# A nanobody against fluorescence recovery protein

The starting design was a nanobody modelled against the fluorescence recovery protein of Cyanobacteriota. All structures and binding effects described here came from computation, not from measurement.

Target sequence: MQVGETQWSAPERKIANNALEIACQRETDALIREVRKGVGELNAIEDLWRLHDFLSARRHYIDGKYDDSEAGIVFVLAGLVKEGWLSMDELDGLDEAKLAKITALNRFF

Starting nanobody: QVQLVESGGGLVQAGGSLRLSCAASGFTFDILARAWYRQAPGKEREWVAAIFKYGGIIKYADSVKGRFTISRDNAKNTVYLQMNSLKPEDTAVYYCYVLDDDEYWGQGTQVTVSA

Here is the predicted structure of the unmutated complex.
Amino acid sequence: MQVGETQWSAPERKIANNALEIACQRETDALIREVRKGVGELNAIEDLWRLHDFLSARRHYIDGKYDDSEAGIVFVLAGLVKEGWLSMDELDGLDEAKLAKITALNRFF
Amino acid sequence: QVQLVESGGGLVQAGGSLRLSCAASGFTFDILARAWYRQAPGKEREWVAAIFKYGGIIKYADSVKGRFTISRDNAKNTVYLQMNSLKPEDTAVYYCYVLDDDEYWGQGTQVTVSA
């Protein structure tokens, strides 16, 4: 392991990529449920424009969020844990240093 | 050995400005985050501003947004906190923070904002 650089083994990359996939599915499933509820509450044209604006904002928030690059993966996972799309248990198999970095970054989300 | 030295604290009247500096030495290549925390008397230490290696993302706590600006000078290995429109509620010890493989804290610098 090189000093000052984070190395990801093939098993660790698999754990991280699976976690990203699961978190993304959870977030998008929740978004779909929220949209179904919002459609049921439409009463006027302004509600429709509000739904449009909501979807546009949420799409921009999600686009690029699930970056699996080695440079970004620790930061992305920390945000996903804080938001509740993952638990730390779902990252079991990452080395202790990576788990510690995720926990430390978590507080900024 | 990572060492962090804060400076720029002091006494200032409400509405005033201060600029904090944090000079760092001994870092490796993989600094993930640089941040400022503060701790008011009788309160838990809280982060106020952070710069991340990833994407150069900058985050602020809600209580300081629009008033505080975090910035860095990589040539001097220094991070700054520009604090404008200071309020008595901003009175605290301000700590420099670095995350690389471990967490590193400065000794703290006192900021006091008088009414």
């Amino acid at each position: 392991m090189q000093v000052g650089e984070t190395q990801w083994s093939a098993p660790e990359r698999k754990i991280a990529n699976n976690a990203l996939e699961i978190a993304c599915q959870r977030e998008t499933d929740a978004l779909i449920r929220e949209v179904r509820k919002g459609v049921g509450e439409l009463n006027a044209i302004e509600d429709l424009w509000r739904l449009h604006d909501f979807l546009s904002a949420r799409r921009h928030y999600i686009d690029g969020k699930y970056d699996d690059s080695e440079a970004g993966i620790v930061f992305v996972l920390a945000g996903l844990v804080k938001e509740g799309w993952l638990s730390m248990d779902e990252l079991d198999g990452l080395d202790e240093a990576k788990l510690a970095k995720i926990t430390a970054l978590n507080r900024f989300f | 050995q990572v060492q962090l030295v804060e400076s720029g604290g002091g006494l200032v009247q409400a509405g005033g400005s201060l600029r904090l500096s944090c000079a760092a030495s001994g870092f490796t290549f993989d600094i993930l985050a640089r941040a400022w925390y503060r701790q008011a008397p009788g309160k838990e230490r809280e982060w106020v501003a952070a710069i991340f290696k990833y994407g150069g993302i900058i985050k602020y706590a809600d209580s300081v947004k629009g008033r505080f600006t975090i910035s860095r000078d990589n040539a001097k290995n220094t991070v700054y906190l520009q604090m404008n429109s200071l309020k008595p509620e901003d009175t605290a010890v301000y700590y420099c923070y670095v995350l690389d493989d471990d967490e590193y804290w400065g000794q703290g610098t006192q900021v006091t904002v008088s009414a």

Numbering runs sequentially along each chain rather than following an antibody scheme.

The nanobody sat against a largely helical surface, gathering Ala35, Tyr37, Trp47, Ala50, Phe52, Lys59 and Tyr97 around the target's Phe108. Its CDR2 loop covered target Phe75, while its Leu99, in CDR3, lay against target Ala104 and Leu105. Polar contacts bordered this hydrophobic patch. The nanobody's Tyr37, Trp47 and Tyr97 hydrogen-bonded to target Arg107, and its Asp101 and Glu103 formed salt bridges with target Lys101 and Arg107, respectively.

Each mutant was built on, and compared with, the best design so far, called the parent sequence.

## D30L, L32Y and L99F

In CDR1, Asp30 had touched target Gly4, sharing a backbone hydrogen bond with it, and Leu32 had rested on target Lys101. Leu99 had covered target Ala104 and Leu105. The mutant came out far behind in the prediction, with no reliable binding geometry. The added rings may have crowded the interface, although the substitutions could not be judged separately.

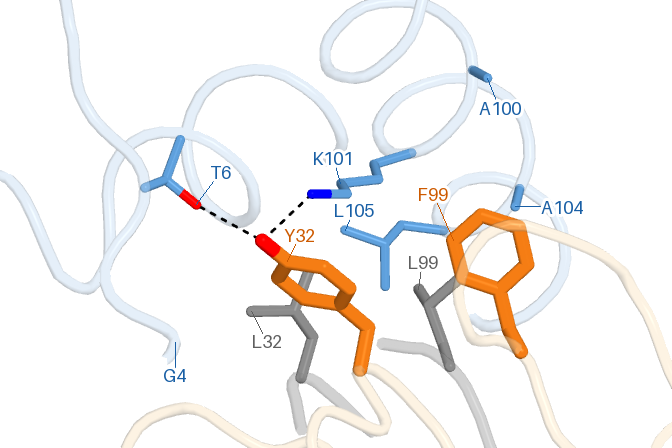
L99F and L32Y near target Gly4, Lys101, Ala104 and Leu105, with old side chains gray, new ones orange and target residues blue. Throughout, dashed lines are the polar contacts of just the one model drawn; the discussion ignores those that don't recur across predictions.

## Y97L and L99Y

Both substitutions lay in CDR3, where Tyr97 had contacted target Arg107 and Phe108, and Leu99 target Ala104 and Leu105. The prediction put this pair far behind, and its placement was uncertain. Losing the ring at 97 or forcing one in at 99 could each have spoiled the fit.

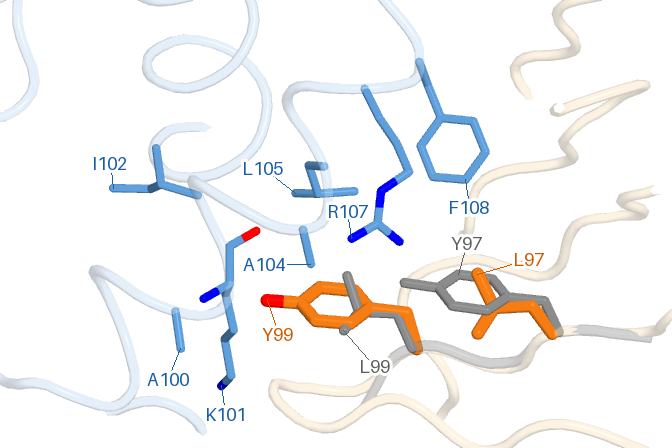
L99Y and Y97L, overlaid on the parent's pose, near target Ala104, Leu105, Arg107 and Phe108.

## F52L and K53S

In CDR2, Phe52 had lain against target Phe75, Leu105 and Phe108, while Lys53 had no lasting contact. This mutant came out ahead in the prediction and became the parent sequence.

Leu52 kept target Phe75 and Phe108 and exchanged Leu105 for Phe109, while Ser53 grazed Phe75. The nanobody's Leu32 gained target Phe75 and Leu105, although its Ile57 lost Phe75 and its Lys59 lost Phe108. Smaller side chains may have let the loops settle differently among the target's rings, but neither substitution was tested alone.

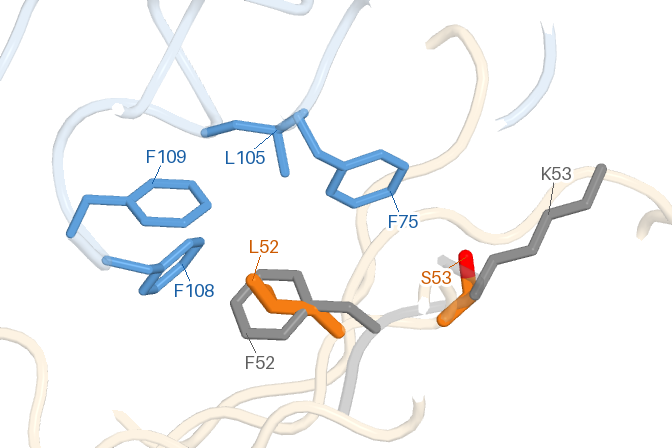
F52L and K53S beside target Phe75, Leu105, Phe108 and Phe109.

## Y54I and Y97L

Tyr54 of CDR2 had hydrogen-bonded to target Asp67 and lain across Gly72 and Phe75. In this parent, Tyr97 rested on target Phe108. Replacing both left the mutant far behind in the prediction, without a dependable pose. Aliphatic side chains offer neither a flat face nor a hydroxyl, and either site may have missed its tyrosine.

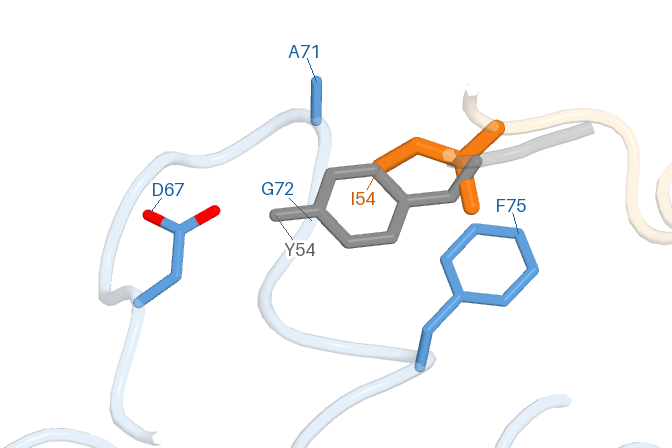
Y54I near target Asp67, Gly72 and Phe75.

## S53A and D101E

Ser53 had only brushed target Phe75. Asp101, in CDR3, had paired with target Lys101 while lying near the like-charged Glu5. The mutant came out about level in the prediction, so the parent stayed. Ala53 still brushed Phe75, and Glu101 kept the salt bridge without the close approach to Glu5. The nanobody's Asp30 also moved clear of Glu5, but its Leu32 lost target Leu105, perhaps offsetting that relief.

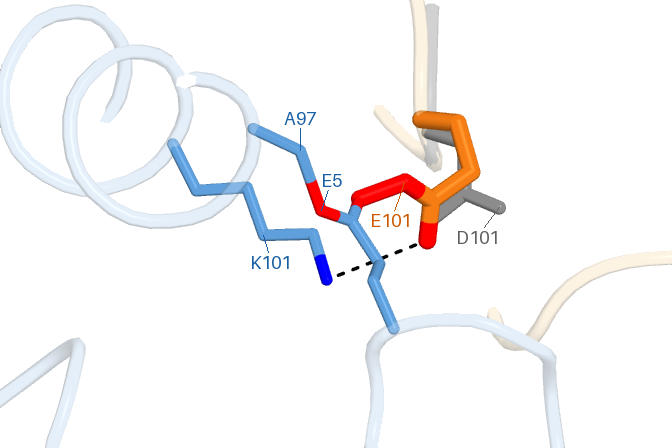
D101E with target Glu5 and Lys101.

## A35Y, L99I and D100G

Ala35 of CDR1 had touched target Phe108, Leu99 had covered target Ala104 and Leu105, and Asp100 had skimmed target Lys101. In the prediction the mutant fell far behind, and no convincing complex emerged. A tyrosine may not have fitted where a methyl group met Phe108, though glycine could also have loosened CDR3.

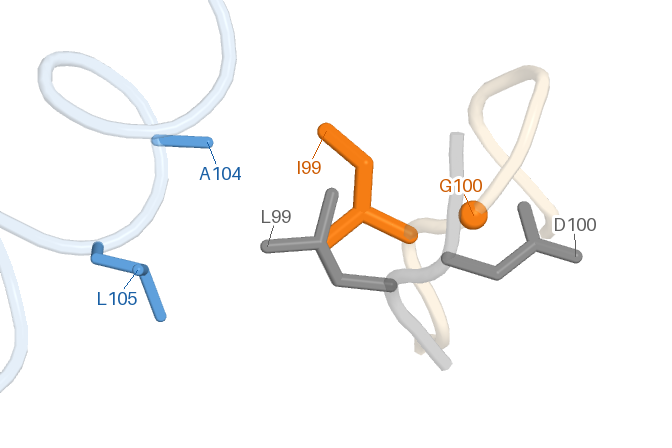
L99I and D100G, overlaid on the parent's pose, near target Ala104 and Leu105.

## D30N and A35L

Asp30 had sat near the negative charge of target Glu5, and Ala35 against target Phe108. This pair came out far behind in the prediction and could not be placed with confidence. Since asparagine should have eased the repulsion, crowding by Leu35 seemed the likelier cause.

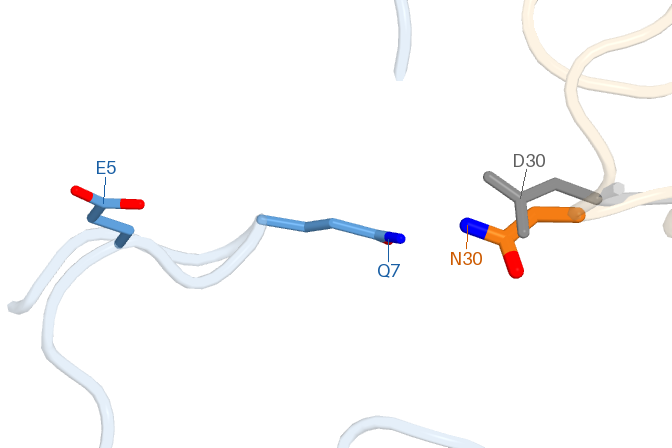
D30N near target Glu5 and Gln7.

## D30H and Y97N

These substitutions replaced the acid near target Glu5 and the ring against target Phe108. The predicted result was far behind the parent, with no settled pose. Small, polar asparagine would cover a phenylalanine poorly, although His30 may have contributed too.

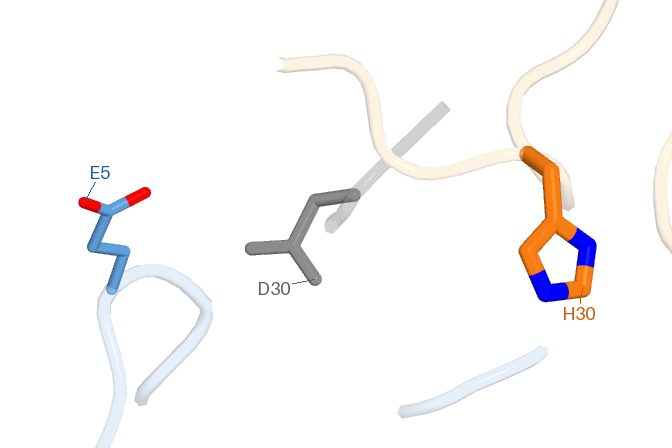
D30H, overlaid on the parent's pose, beside target Glu5.

## L32W and D101E

Leu32 had touched target Phe75, Lys101 and Leu105, and Asp101 had formed its salt bridge with Lys101. The mutant finished roughly even in the prediction and was not kept. Trp32 retained the leucine's partners and added target Val3, Gly4 and Val74. Glu101 kept the salt bridge, and both it and the nanobody's Asp100 gained backbone hydrogen bonds with target Lys101. Position 32 apparently had room for a large ring, but the extra contacts brought no predicted advantage.

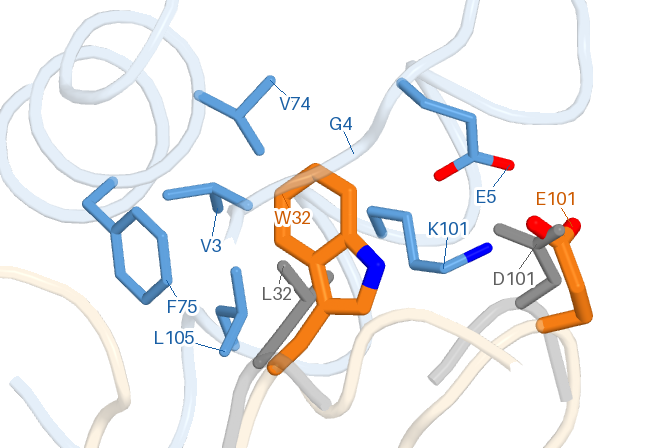
L32W and D101E among target Val3, Gly4, Val74, Phe75, Lys101 and Leu105.

## F29H, D30E and I57M

Neither Phe29 in CDR1 nor Ile57 in CDR2 had a persistent contact in this parent, and Asp30 lay near target Glu5. The prediction placed the mutant ahead, and all three substitutions were carried forward.

His29 remained out of contact and Glu30 still faced a like charge, but Met57 reached target Phe109. Methionine's long, flexible side chain suits the edge of an aromatic patch. That contact was a plausible source of the gain, though its effect was not isolated.

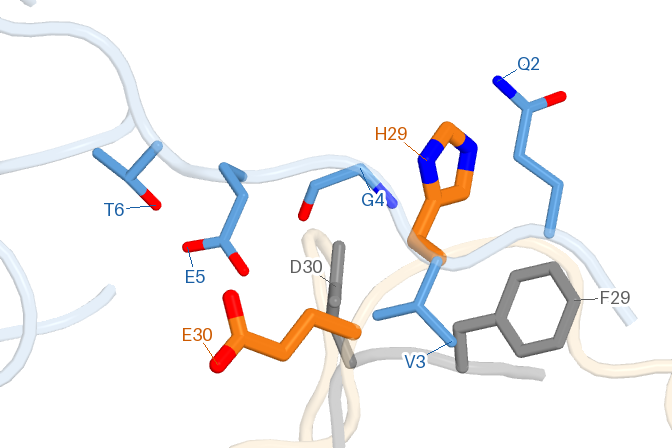
D30E and F29H near the target segment from Gln2 to Thr6.

## Y54L and E103Y

Tyr54 had bonded to target Asp67 and covered Gly72 and Phe75, while Glu103 of CDR3 had paired with target Arg107. This mutant came out far behind in the prediction, lacking a credible pose. Leucine could not supply the hydrogen bond, nor tyrosine the salt bridge, and either loss might have been responsible.

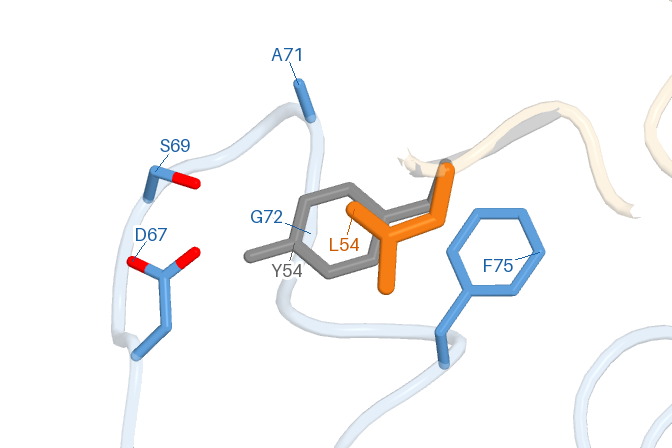
Y54L near target Asp67, Gly72 and Phe75.

## E30D and Y97A

Glu30, near target Glu5, reverted to aspartate, and Tyr97, against target Phe108, became alanine. The mutant trailed far behind in the prediction, with no trustworthy placement. Earlier parents had accommodated Asp30, so suspicion fell on the gap left beside Phe108.

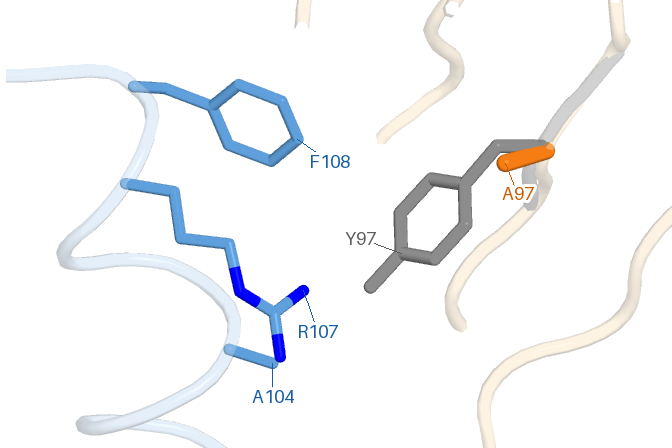
Y97A, overlaid on the parent's pose, near target Ala104, Arg107 and Phe108.

## E30Q, I31D and Y97R

Glu30 had neighboured target Glu5, Ile31 had made no regular contact, and Tyr97 had leaned on target Phe108. Together the substitutions came out far behind in the prediction, leaving the pose unresolved. Arg97 would have brought positive charge close to target Arg107, and the CDR1 changes may also have disturbed that loop.

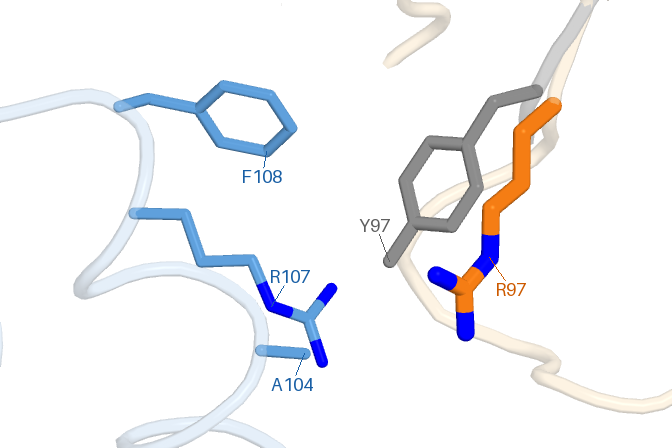
Y97R, overlaid on the parent's pose, near target Ala104, Arg107 and Phe108.

## G55K and D100S

Gly55 of CDR2 had no steady partner, and Asp100 only skimmed target Lys101. The pair came out ahead in the prediction, giving a new parent sequence. Lys55 lightly touched target Gly64, Ser100 still skimmed Lys101, and the nanobody's Asp101 lost its salt bridge to that lysine. These contacts did not explain the gain, but they suggested that the bridge was dispensable.

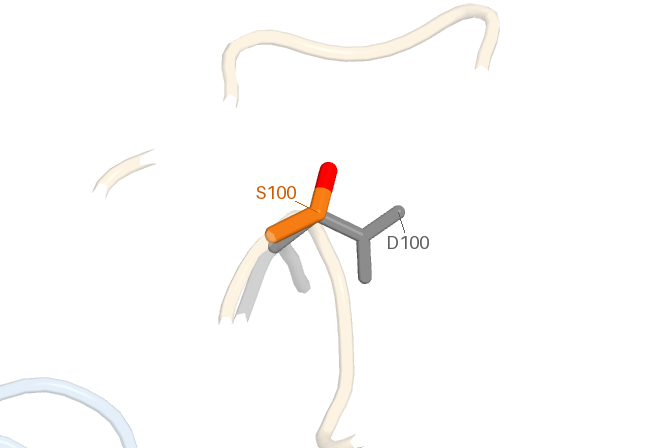
D100S, with no target residue near enough to be drawn.

## H29N, L32I and Y54R

His29 had been out of contact, Leu32 had touched target Phe75 and Lys101, and Tyr54 had joined target Asp67, Gly72 and Phe75. The prediction left this mutant far behind.

Its contacts nevertheless looked reasonable. Arg54 formed a salt bridge with target Asp67 and kept Gly72 and Phe75, Ile32 added target Leu105, and Asn29 remained free. The nanobody's Met57 did lose target Phe109. Flexible arginine may have been a poor stand-in for a rigid ring, but the contacts hardly accounted for so large a drop.

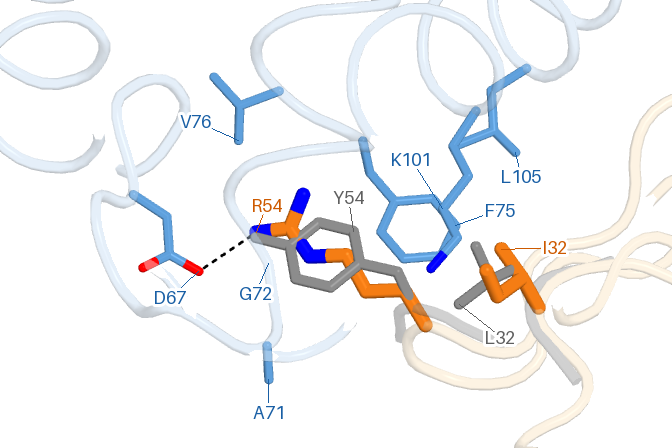
Y54R and L32I near target Asp67, Gly72, Phe75, Lys101 and Leu105.

## K59R, Y97W and L99I

Lys59 of CDR2 had rested on target Phe109, Tyr97 on Phe108, and Leu99 on Ala104 and Leu105. The mutant came out about level in the prediction, and the parent was retained.

Arg59 shifted to target Phe108 and hydrogen-bonded to its backbone, Trp97 stayed against Phe108, and Ile99 moved to target Lys101. The nanobody's Trp47 lost its bond to the backbone of target Arg107. Tryptophan probably preserved the aromatic packing at 97. The tolerance of Ile99 here also hinted that A35Y or D100G had caused the earlier loss.

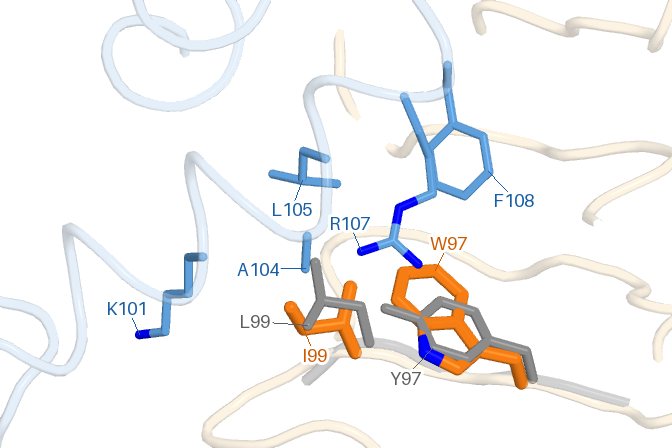
L99I and Y97W near target Lys101, Ala104, Leu105, Arg107 and Phe108.

## L32Q and Y97V

Leu32 had contacted target Phe75 and Lys101, and Tyr97 target Phe108. This combination ended far behind in the prediction. Gln32 kept both partners and hydrogen-bonded to Lys101, and Val97 still touched Phe108. However, the nanobody's Tyr37 and Leu52 lost Phe108 as its Ala33 gained it, and the bond to the backbone of target Arg107 passed from Trp47 to Tyr37. Valine may have been too small to hold the cluster around Phe108 in place.

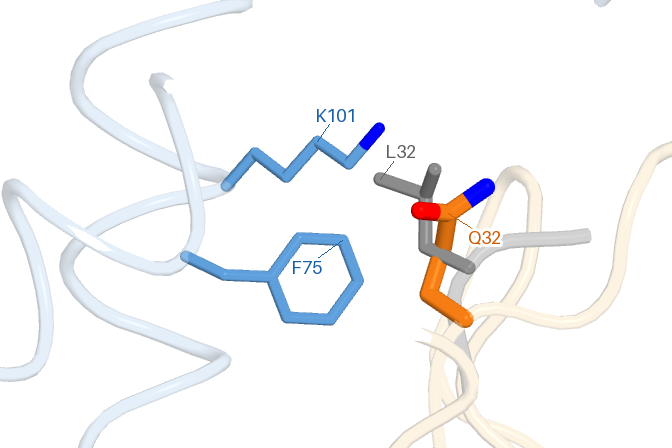
L32Q beside target Phe75 and Lys101.

## L32Y and A50G

Leu32 had lain against target Phe75 and Lys101, and Ala50 of CDR2 against target Phe108. The mutant came out behind in the prediction and was set aside.

Tyr32 kept the leucine's partners, added target Val74 and hydrogen-bonded to target Thr6, whereas Gly50 scarcely reached Phe108. The nanobody's Ala33 gained target Phe108, but Tyr37 lost it, Trp47 lost its bond to target Arg107, and Lys59 lost target Phe109. Since tryptophan had been tolerated at 32, the missing methyl group at 50 seemed the likelier cause.

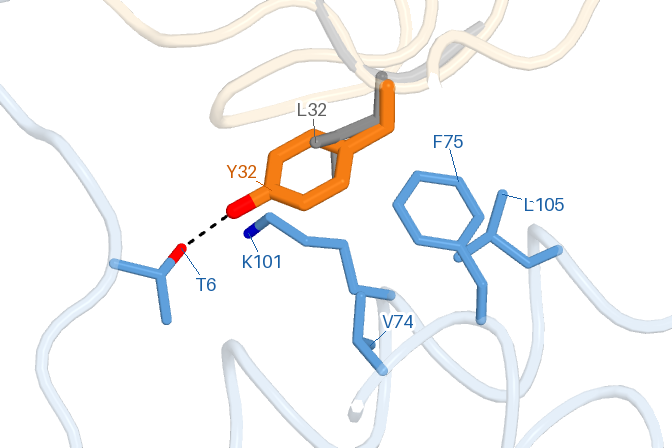
L32Y near target Thr6, Val74, Phe75 and Lys101.

## The resulting design

The best design carried F29H, D30E, F52L, K53S, G55K, I57M and D100S. It came out far ahead of the starting design in the prediction, with a moderately confident modelled interface.

Final nanobody: QVQLVESGGGLVQAGGSLRLSCAASGFTHEILARAWYRQAPGKEREWVAAILSYKGMIKYADSVKGRFTISRDNAKNTVYLQMNSLKPEDTAVYYCYVLSDDEYWGQGTQVTVSA

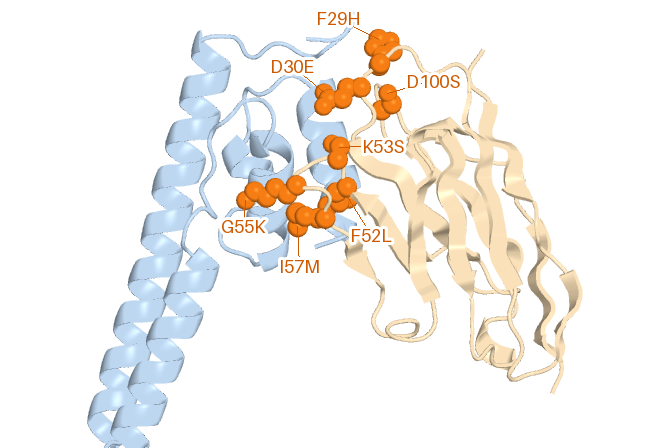
The final complex, with the target pale blue, the nanobody pale orange and side chains that differ from the start as orange spheres.

## What the target wants from a binder

The predictions favored a close hydrophobic fit around the target's Phe108, extending to its Phe75 and Phe109. On the nanobody, that meant an aromatic residue at 97, either tyrosine or tryptophan, and alanines at 35 and 50, alongside framework Tyr37 and Trp47. Leu52 and Met57 suited the neighbouring target rings, Lys59 lay against Phe109, and an aliphatic residue at 99 fitted the helix bearing target Ala104 and Leu105.

At the polar border, the favored designs kept Tyr54 bonded to target Asp67, and Tyr37, Trp47 and Glu103 engaged with target Arg107. Nanobody position 32 accepted leucine or tryptophan, and the salt bridge to target Lys101 appeared optional.

The predictions argued against a non-aromatic residue at 97, bulk at 35, a ring at 99, glycine at 50 and replacing Tyr54. Every mutant that removed the acid at 30 also fell behind, despite the nearby target Glu5. Because the substitutions came in groups, all these preferences remained inferences. Extra contacts at the rim were no guarantee of better predicted binding, particularly when the packing around target Phe108 was disturbed.